Shaping a minibinder against a HAD-IIB family hydrolase

The target was a HAD-IIB family hydrolase from Paenibacillus, possibly a single domain of the protein. Its binding site combined charged and polar loops with neighbouring helices. Every structure and outcome described here came from computational prediction, and none from the bench.

Target sequence: MNILYISDLDGTLLNEQMRLSEETIRTVNAWIGAGGSFSVATARAWDSAGRVLERLDLRLPVVLMNGVFVYDPVKREYLVSNLLDNETARDVIEGEERLGLRPFVYTVNERQQFKIYYKGIFNASEREYVTNRLKTGDERFRLVEKLDIPPDERVMEINVMGTEQELAATRELFGARLDLTCHFGPDIYAPGYCWLEINHARATKRDGVAQLKRLLQPDRIVCFGDNLNDLPMFEIADEKYAMGNAHPLLKEKATGVLATNAEHGVARYLQTIIPPAPRDKSCGTA

Starting binder, 66 residues: MTVLEIFDARKDELKDAEAIVEFLKEYRDELRALSPEERFEFRAKVFGNADVDTEDLYYILKYQVG

The two are predicted to dock like this:
């Protein structure tokens, strides 16, 4: 039986300091070294995910940016990129501008260089977001008068920030599109404001894991998560474990609840199961 | 006396992720009681003071205080 184990990073595989503990490194690397299948599905891009994962001997493709990318860390290549085509991106940008909104447009070029185009700061949510990112040296932001995306760049996300009332028409207009995924939620740092994030329809953890399933053909998928953005991954997995620190709604949907991320819950789970048998035939060296 | 003033008084020791996590746990109730403007000011102090990767620090703040 070939079982694919997939873990979220933040709040799950990473400890409270957003690092892999030594116990997690030893356990996951021993699991991989014994022929176990282990991968990651994260909201992080590779620059950030790769840094925190550098001590793991990952052999399998990873799901990045909640399913925007599927990346092979061994070959160092992007196997899948769920980017908006130019016509779709233009429809969303122009539609939001006609509704009086001021989108932030997230792009990537063929060299994996990212940019965030925006027209200014017009509310508290935008101010908090832009000000904090600029103070910490985020070089992706590009203040523009017009949201004209260069032809050598592709749009991966279009984000607007406003009150729920301000965003309602946009949610209705684009929420029905089969070629898009819309994520809507409150801004915890600017109460009264919400974010509406629009991505390619397949840019979800569910679809990212489905692509891994197609590529790897496992008999079962077992996943680990902590928050509501893991619900799509829980939907596709055969077994799904919530961390002890997980959101109550995620725990409600879980097969079981593990120790917390601070207690190395994923590693402790792996330690309780029988190591995988080699999948290859014996070479006759026994 | 405020949690913002306490942070300022201790800023030289609040540089790495371990120290920041301990501070956030110690003052969690006070931090969750801050007004939106005070929360914004606190985040600005943390991001301006810490020697921690910005995305890591974002998640630390999110998971410890909301």
């Amino acid at each position: 039986m070939n079982i694919l184990y997939i873990s979220d990073l933040d709040g799950t595989l990473l400890n409270e300091q957003m690092r892999l503990s030594e116990e997690t490194i030893r356990t996951v690397n021993a699991w991989i070294g014994a022929g176990g299948s282990f991968s990651v599905a994260t909201a992080r891009a590779w620059d950030s995910a790769g840094r925190v994962l550098e001590r793991l001997d990952l052999r399998l493709p990873v799901v990045l940016m909640n399913g925007v990318f599927v990346y092979d860390p061994v070959k160092r290549e992007y196997l899948v990129s769920n980017l908006l085509d130019n016509e779709t991106a233009r429809d969303v940008i122009e539609g939001e501008e006609r509704l009086g909104l001021r989108p932030f447009v997230y792009t990537v070029n063929e060299r994996q260089q990212f940019k965030i185009y925006y027209k200014g700061i017009f509310n508290a949510s935008e101010r908090e977001y832009v000000t904090n990112r600029l103070k910490t040296g985020d070089e992706r932001f590009r203040l523009v008068e017009k949201l004209d995306i260069p032809p050598d760049e592709r749009v991966m996300e279009i984000n607007v920030m406003g009150t729920e009332q301000e965003l309602a028409a946009t949610r209705e207009l684009f929420g029905a599109r089969l070629d898009l995924t819309c994520h809507f939620g409150p801004d915890i740092y600017a109460p009264g404001y919400c974010w509406l994030e629009i991505n390619h329809a397949r840019a979800t953890k569910r679809d990212g894991v489905a692509q891994l399933k197609r590529l790897l053909q496992p008999d079962r998928i077992v996943c680990f998560g902590d928050n509501l953005n893991d619900l799509p991954m829980f939907e596709i997995a055969d077994e799904k474990y919530a961390m002890g620190n997980a959101h109550p709604l995620l725990k409600e949907k879980a097969t079981g609840v593990l120790a917390t991320n601070a207690e190395h819950g994923v590693a402790r789970y792996l330690q309780t199961i029988i190591p995988p048998a080699p999948r290859d035939k014996s070479c006759g060296t026994a | 006396m405020t949690v913002l003033e306490i942070f300022d008084a201790r800023k030289d020791e609040l540089k790495d992720a371990e120290a920041i996590v301990e501070f956030l746990k110690e003052y969690r109730d006070e931090l969750r009681a801050l007004s939106p403007e005070e929360r914004f000011e606190f985040r600005a102090k943390v991001f301006g003071n810490a020697d921690v990767d910005t995305e890591d620090l974002y998640y630390i703040l999110k998971y410890q205080v909301g």

In the starting model, binder helix 2 lay against the target loop from Glu16 to Arg19. Helix 3 faced target Glu128, Thr136, Tyr189 and Pro191, while helix 4 reached target Asp10, Met18, Arg44, Arg51 and Asp226. Each variant carried mutations in the binder and was compared with the current lead, the best design up to that point.

1. The E18R variant was expected to be a far weaker binder than the starting design. Binder Glu18 had rested on target Gln17 and formed a salt bridge with Arg19. The variant could not be placed reliably, plausibly because the mutation set two positive charges face to face.

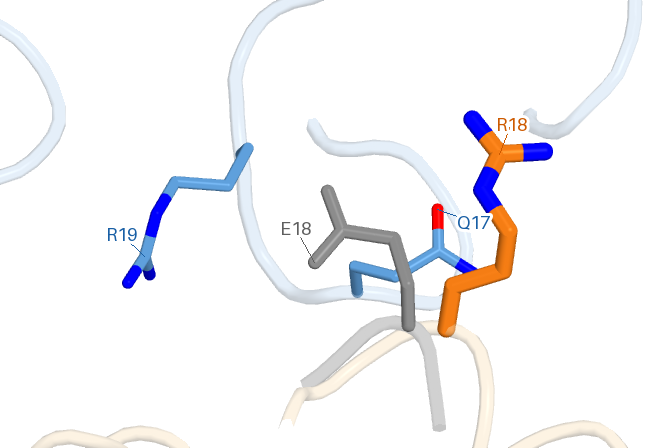
E18R near target Gln17 and Arg19, with the old side chain gray, the new one orange and target residues blue. Dashes in these pictures mark polar contacts in a single prediction; the description keeps to bonds found in a majority of the models.

2. Combining A17G and E55H gave a much weaker predicted binder with no dependable pose. Binder Ala17 had touched target Gln17, and Glu55 had lain against target Arg44 while hydrogen bonding to Ser48. Glycine tends to loosen a helix, and histidine removed a negative charge near an arginine, so either could have been responsible.

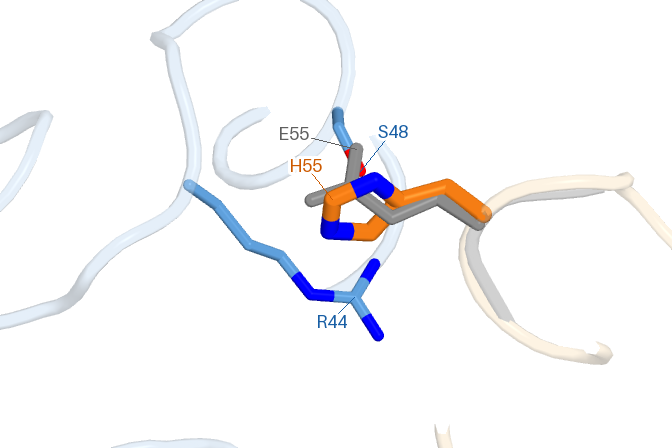
E55H laid onto the earlier pose, beside target Arg44 and Ser48.

3. With T54I and E55D, the design was expected to bind more strongly, and it became the current lead. Binder Ile54 kept the threonine's contact with target Thr136 and also packed against Arg133. The shorter Asp55 left target Arg44, retained the hydrogen bond to Ser48 and formed a salt bridge with Arg133. Binder Arg43 and Lys62 also gained hydrogen bonds to target Tyr189. Extra nonpolar surface and a new charge pair may both have helped, but neither mutation was tested alone.

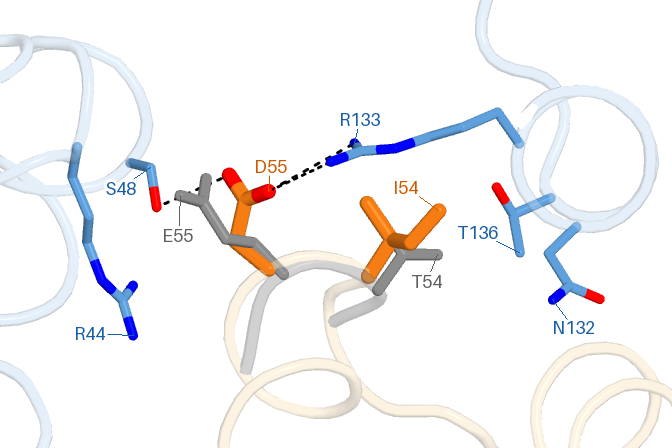
T54I and E55D among target Arg44, Ser48, Asn132, Arg133 and Thr136.

4. F40W was expected to weaken binding greatly. On helix 3, binder Phe40 had lain across target Arg127, Glu128 and Thr131. With the larger indole ring, the model found no convincing arrangement of the complex, leaving no new contacts to explain the loss.

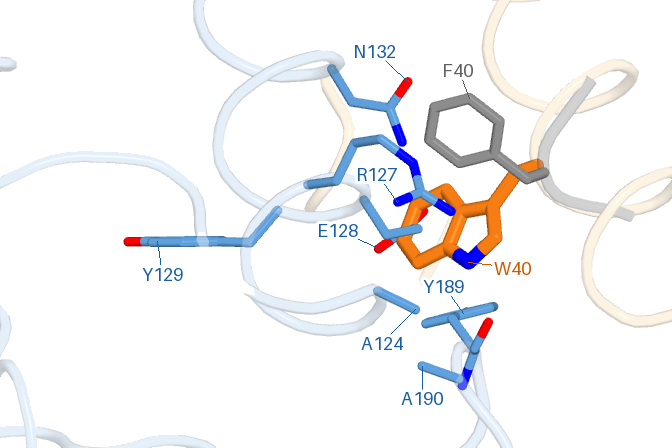
F40W laid onto the earlier pose, near target Arg127, Glu128 and Tyr189.

5. The pair R43H and D56E produced a far weaker predicted binder whose position was uncertain. Binder Arg43 had paired with target Glu128 and hydrogen bonded to the Tyr189 backbone. Binder Asp56 had touched target Met18 and bridged Arg44 and Arg51. Histidine lacked arginine's reach and steady charge, while glutamate may have been too long for the double salt bridge.

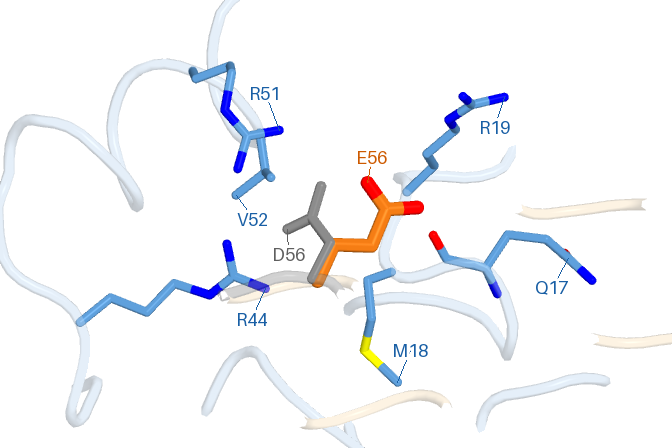
D56E laid onto the earlier pose, near target Met18, Arg44 and Arg51.

6. A variant carrying A44S, D53I and D56N was expected to be a much weaker binder. Binder Ala44 had touched target Lys135, while Asp53, in the loop before helix 4, had joined Asp56 in pairing with target Arg51. No reliable pose emerged. Removing two acids from an arginine-rich patch was a likely cause, although the three effects could not be separated.

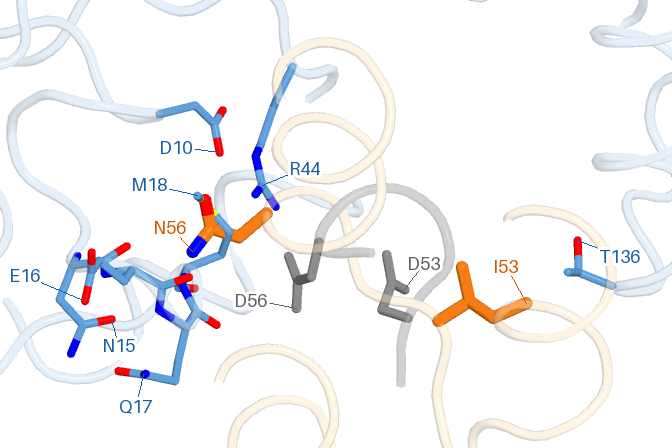
D53I and D56N laid onto the earlier pose, with target Met18, Arg44 and Thr136 among the residues drawn.

7. E18D yielded a stronger predicted binder and was carried forward. In the current lead, binder Glu18 had touched target Gln17 but no longer made its original salt bridge. Asp18 gave up that contact and restored the pairing with target Arg19, suggesting that the shorter side chain held its charge in a better place.

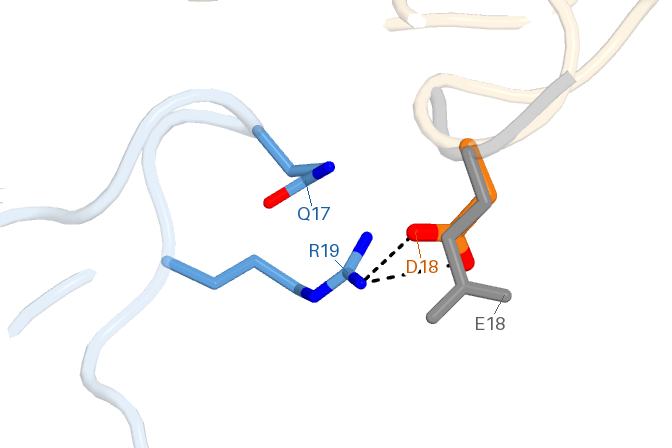
E18D beside target Gln17 and Arg19.

8. Predicted binding fell sharply with V21F. Binder Val21 had fitted against target Glu16 and Gln17, and the variant lacked a trustworthy pose. An aromatic ring was probably too bulky where helix 2 passed close to this loop.

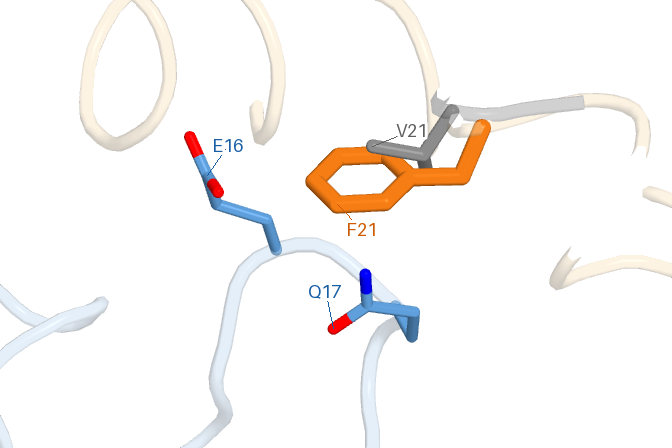
V21F laid onto the earlier pose, against target Glu16 and Gln17.

9. F40W, now made alongside Asp18, was expected to give a stronger binder, and this variant became the current lead. Where binder Phe40 had touched target Arg127, Glu128 and Thr131, Trp40 packed against Glu128, Tyr189, Ala190 and Pro191 and hydrogen bonded to the Tyr189 backbone. The indole offered a broader face and a hydrogen bond donor. Only E18D distinguished this variant from variant 4, however, and the contacts did not explain the reversal.

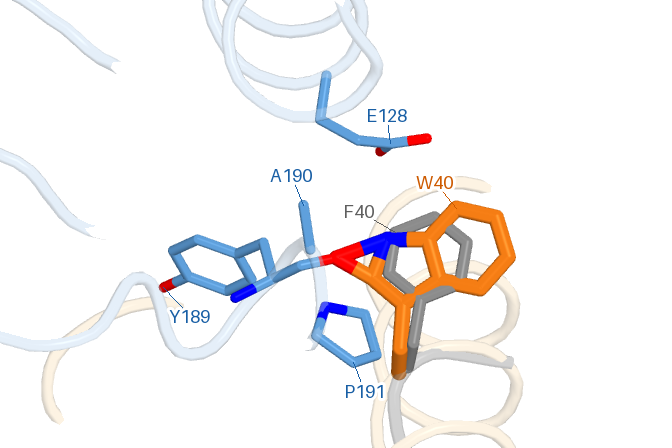
F40W near target Glu128, Tyr189, Ala190 and Pro191, with the old binder laid onto the new pose.

10. Together, A44S and Y59Q made a weaker predicted binder. Binder Ala44 had by then no consistent partner, and Ser44 gained a hydrogen bond to target Lys135. Binder Gln59 kept the tyrosine's contacts with target Asp10 and Met18 but lost Arg44. Binder Lys62 and Tyr63 picked up target Ile188 and Met18, respectively, yet the gains evidently did not compensate.

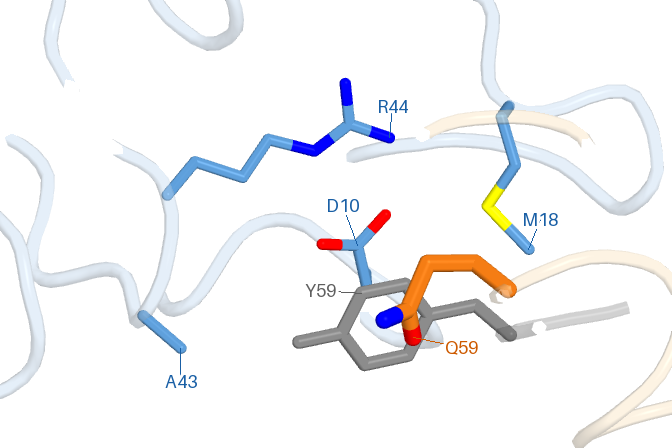
Y59Q among target Asp10, Met18, Ala43 and Arg44.

11. R43Y with I60M left expected binding about the same, so the current lead was kept. Binder Arg43 now touched only target Tyr189, and tyrosine added packing on Glu128. Binder Met60 covered target Gln17 and Met18 as isoleucine had. Binder Arg39 and Ile54 gained hydrogen bonds to target Ile188 and Tyr189, respectively, while Gln64 lost one to Glu16. These changes may have offset one another.

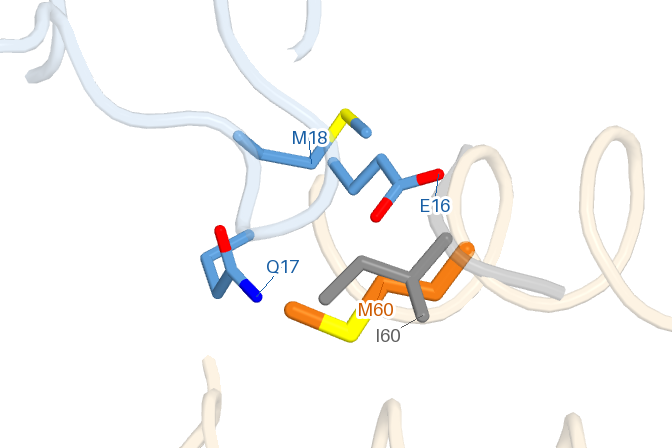
I60M beside target Glu16, Gln17 and Met18.

12. The combination of P36L, E37N and F47A was expected to be a weaker binder. On the binder, Leu36 met target Pro191 as proline had, and position 37 merely grazed it before and after. Binder Phe47 had packed on target Tyr189, whereas Ala47 only brushed Asn132. Losing that nonpolar bulk was a plausible cost, even though binder Leu61 now reached Tyr189.

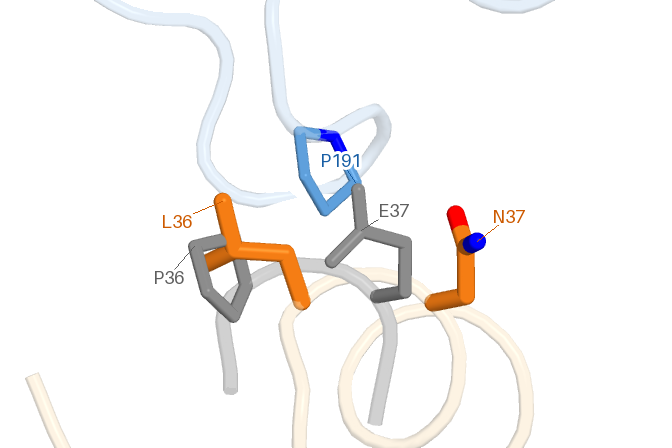
P36L and E37N near target Pro191.

13. Y59Q alone lowered predicted binding. Binder Gln59 again touched target Asp10 and Met18 without reaching Arg44, and binder Tyr63 gained Met18. In this background the tyrosine ring apparently supplied useful packing, and its removal could have accounted for the result of variant 10.

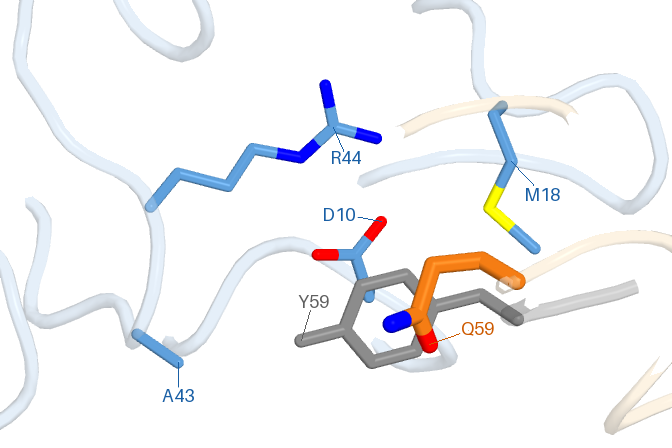
Y59Q with target Asp10, Met18, Ala43 and Arg44.

14. R43F, F47S and D56W together gave a far weaker predicted binder that could not be positioned with confidence. Binder Arg43 and Phe47 had both lain against target Tyr189. Tryptophan at binder position 56 put a large, uncharged ring where aspartate had bridged target Arg44 and Arg51, a likely but unisolated source of harm.

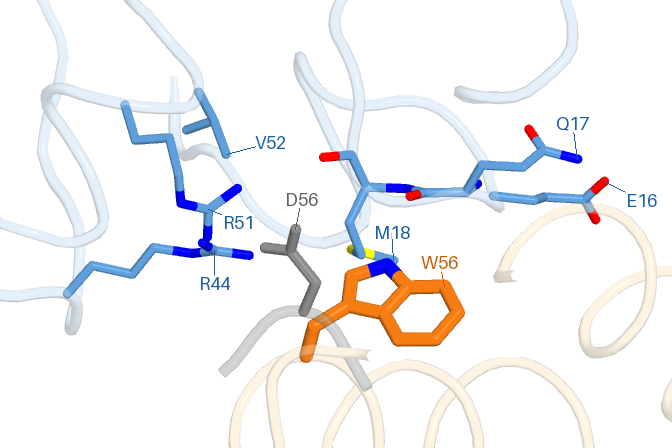
D56W laid onto the earlier pose, near target Met18, Arg44 and Arg51.

15. The R43N variant was expected to be a much weaker binder. Like the arginine, binder Asn43 packed on target Tyr189. Binder Leu61 and Lys62 gained target Tyr189 and Ile188, respectively, while Tyr63 lost its packing on Asp226. Such modest shifts did not explain so large a drop.

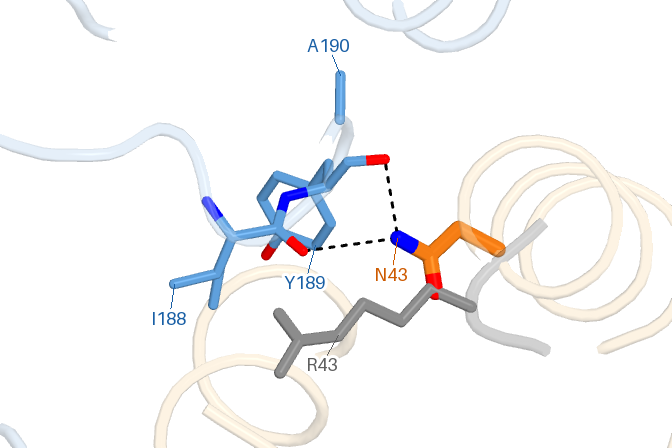
R43N beside target Ile188, Tyr189 and Ala190.

16. Combining R43N, F47I and Y59Q gave a far stronger predicted binder, which became the current lead. Binder Asn43 scarcely met target Tyr189, Ile47 packed on Asn132 where phenylalanine had faced Tyr189, and Gln59 kept Asp10 and Met18 but not Arg44. Binder Tyr58 gained hydrogen bonds to target Asn132 and, through its backbone, Tyr189, while Lys62 reached Ile188. Smaller side chains at 43 and 47 may have let helix 4 settle against the target. R43N and Y59Q had each been unfavorable alone, and F47I was never isolated, so the gain belonged to the combination.

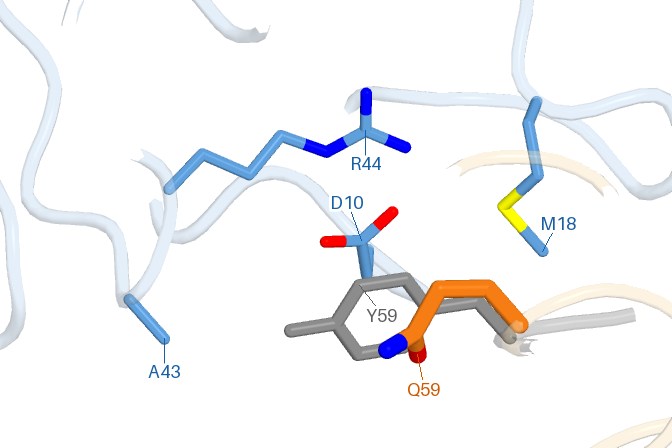
Y59Q near target Asp10, Met18, Ala43 and Arg44.

17. With D53T, Q59S and Y63D, binding was expected to be far weaker, and no credible pose was found. Binder Asp53 had paired with target Arg51, and Gln59 had touched Asp10 and Met18. Binder Tyr63 had packed on target Asp10, Gly11, Met18 and Asp226, hydrogen bonding to Asp226 and the Asp10 backbone. An aspartate there would probably be repelled by both acids, though the other mutations may have contributed.

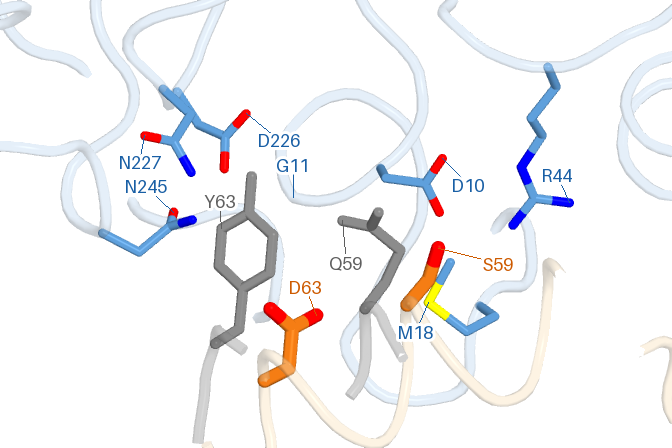
Q59S and Y63D laid onto the earlier pose, near target Asp10, Gly11, Met18 and Asp226.

The best design was variant 16, carrying E18D, F40W, R43N, F47I, T54I, E55D and Y59Q. Its interface was modelled with confidence, and it was expected to be a far stronger binder than the starting design.

Final binder: MTVLEIFDARKDELKDADAIVEFLKEYRDELRALSPEERWEFNAKVIGNADVDIDDLYQILKYQVG

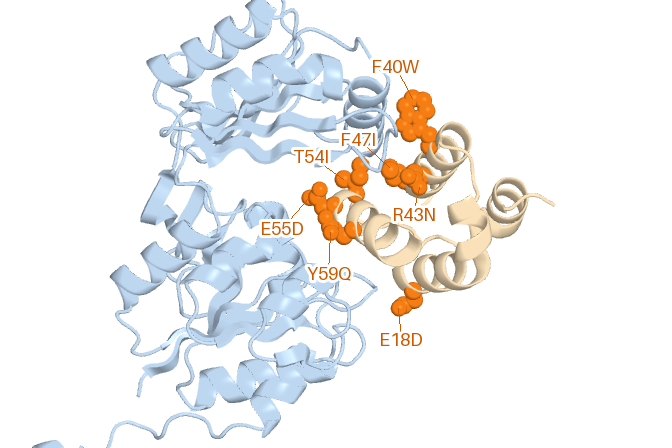
The final complex, with the target pale blue, the binder pale orange and side chains that differ from the start as orange spheres.

Overall, the predictions favored acidic binder residues facing the target's arginines: Asp18 for Arg19, Asp53 for Arg51, Asp55 for Arg133, and Asp56 for both Arg44 and Arg51. Binder Lys25 supplied the opposite charge for target Glu16. At the target's Asp10 and Asp226, the favored designs kept binder Tyr63, whose ring could pack while its hydroxyl formed hydrogen bonds.

Across the target helix, the models favored nonpolar binder side chains: Ile47 on Asn132, Ile54 on Asn132, Arg133 and Thr136, and Trp40, which ended up against Arg127 and Glu128. Binder Tyr58 linked target Asn132 and Tyr189, while compact Ala17 and Val21 and nonpolar Ile60 lined the target's Gln17 loop.

The predictions argued against a positive charge at binder position 18 and an aromatic ring at 21. They also disfavored replacing Asp53, Asp56 or Tyr63, although those residues were only changed together with others. Trp40, Asn43 and Gln59 were favored only in particular backgrounds, so each would need to be judged with the rest of its sequence.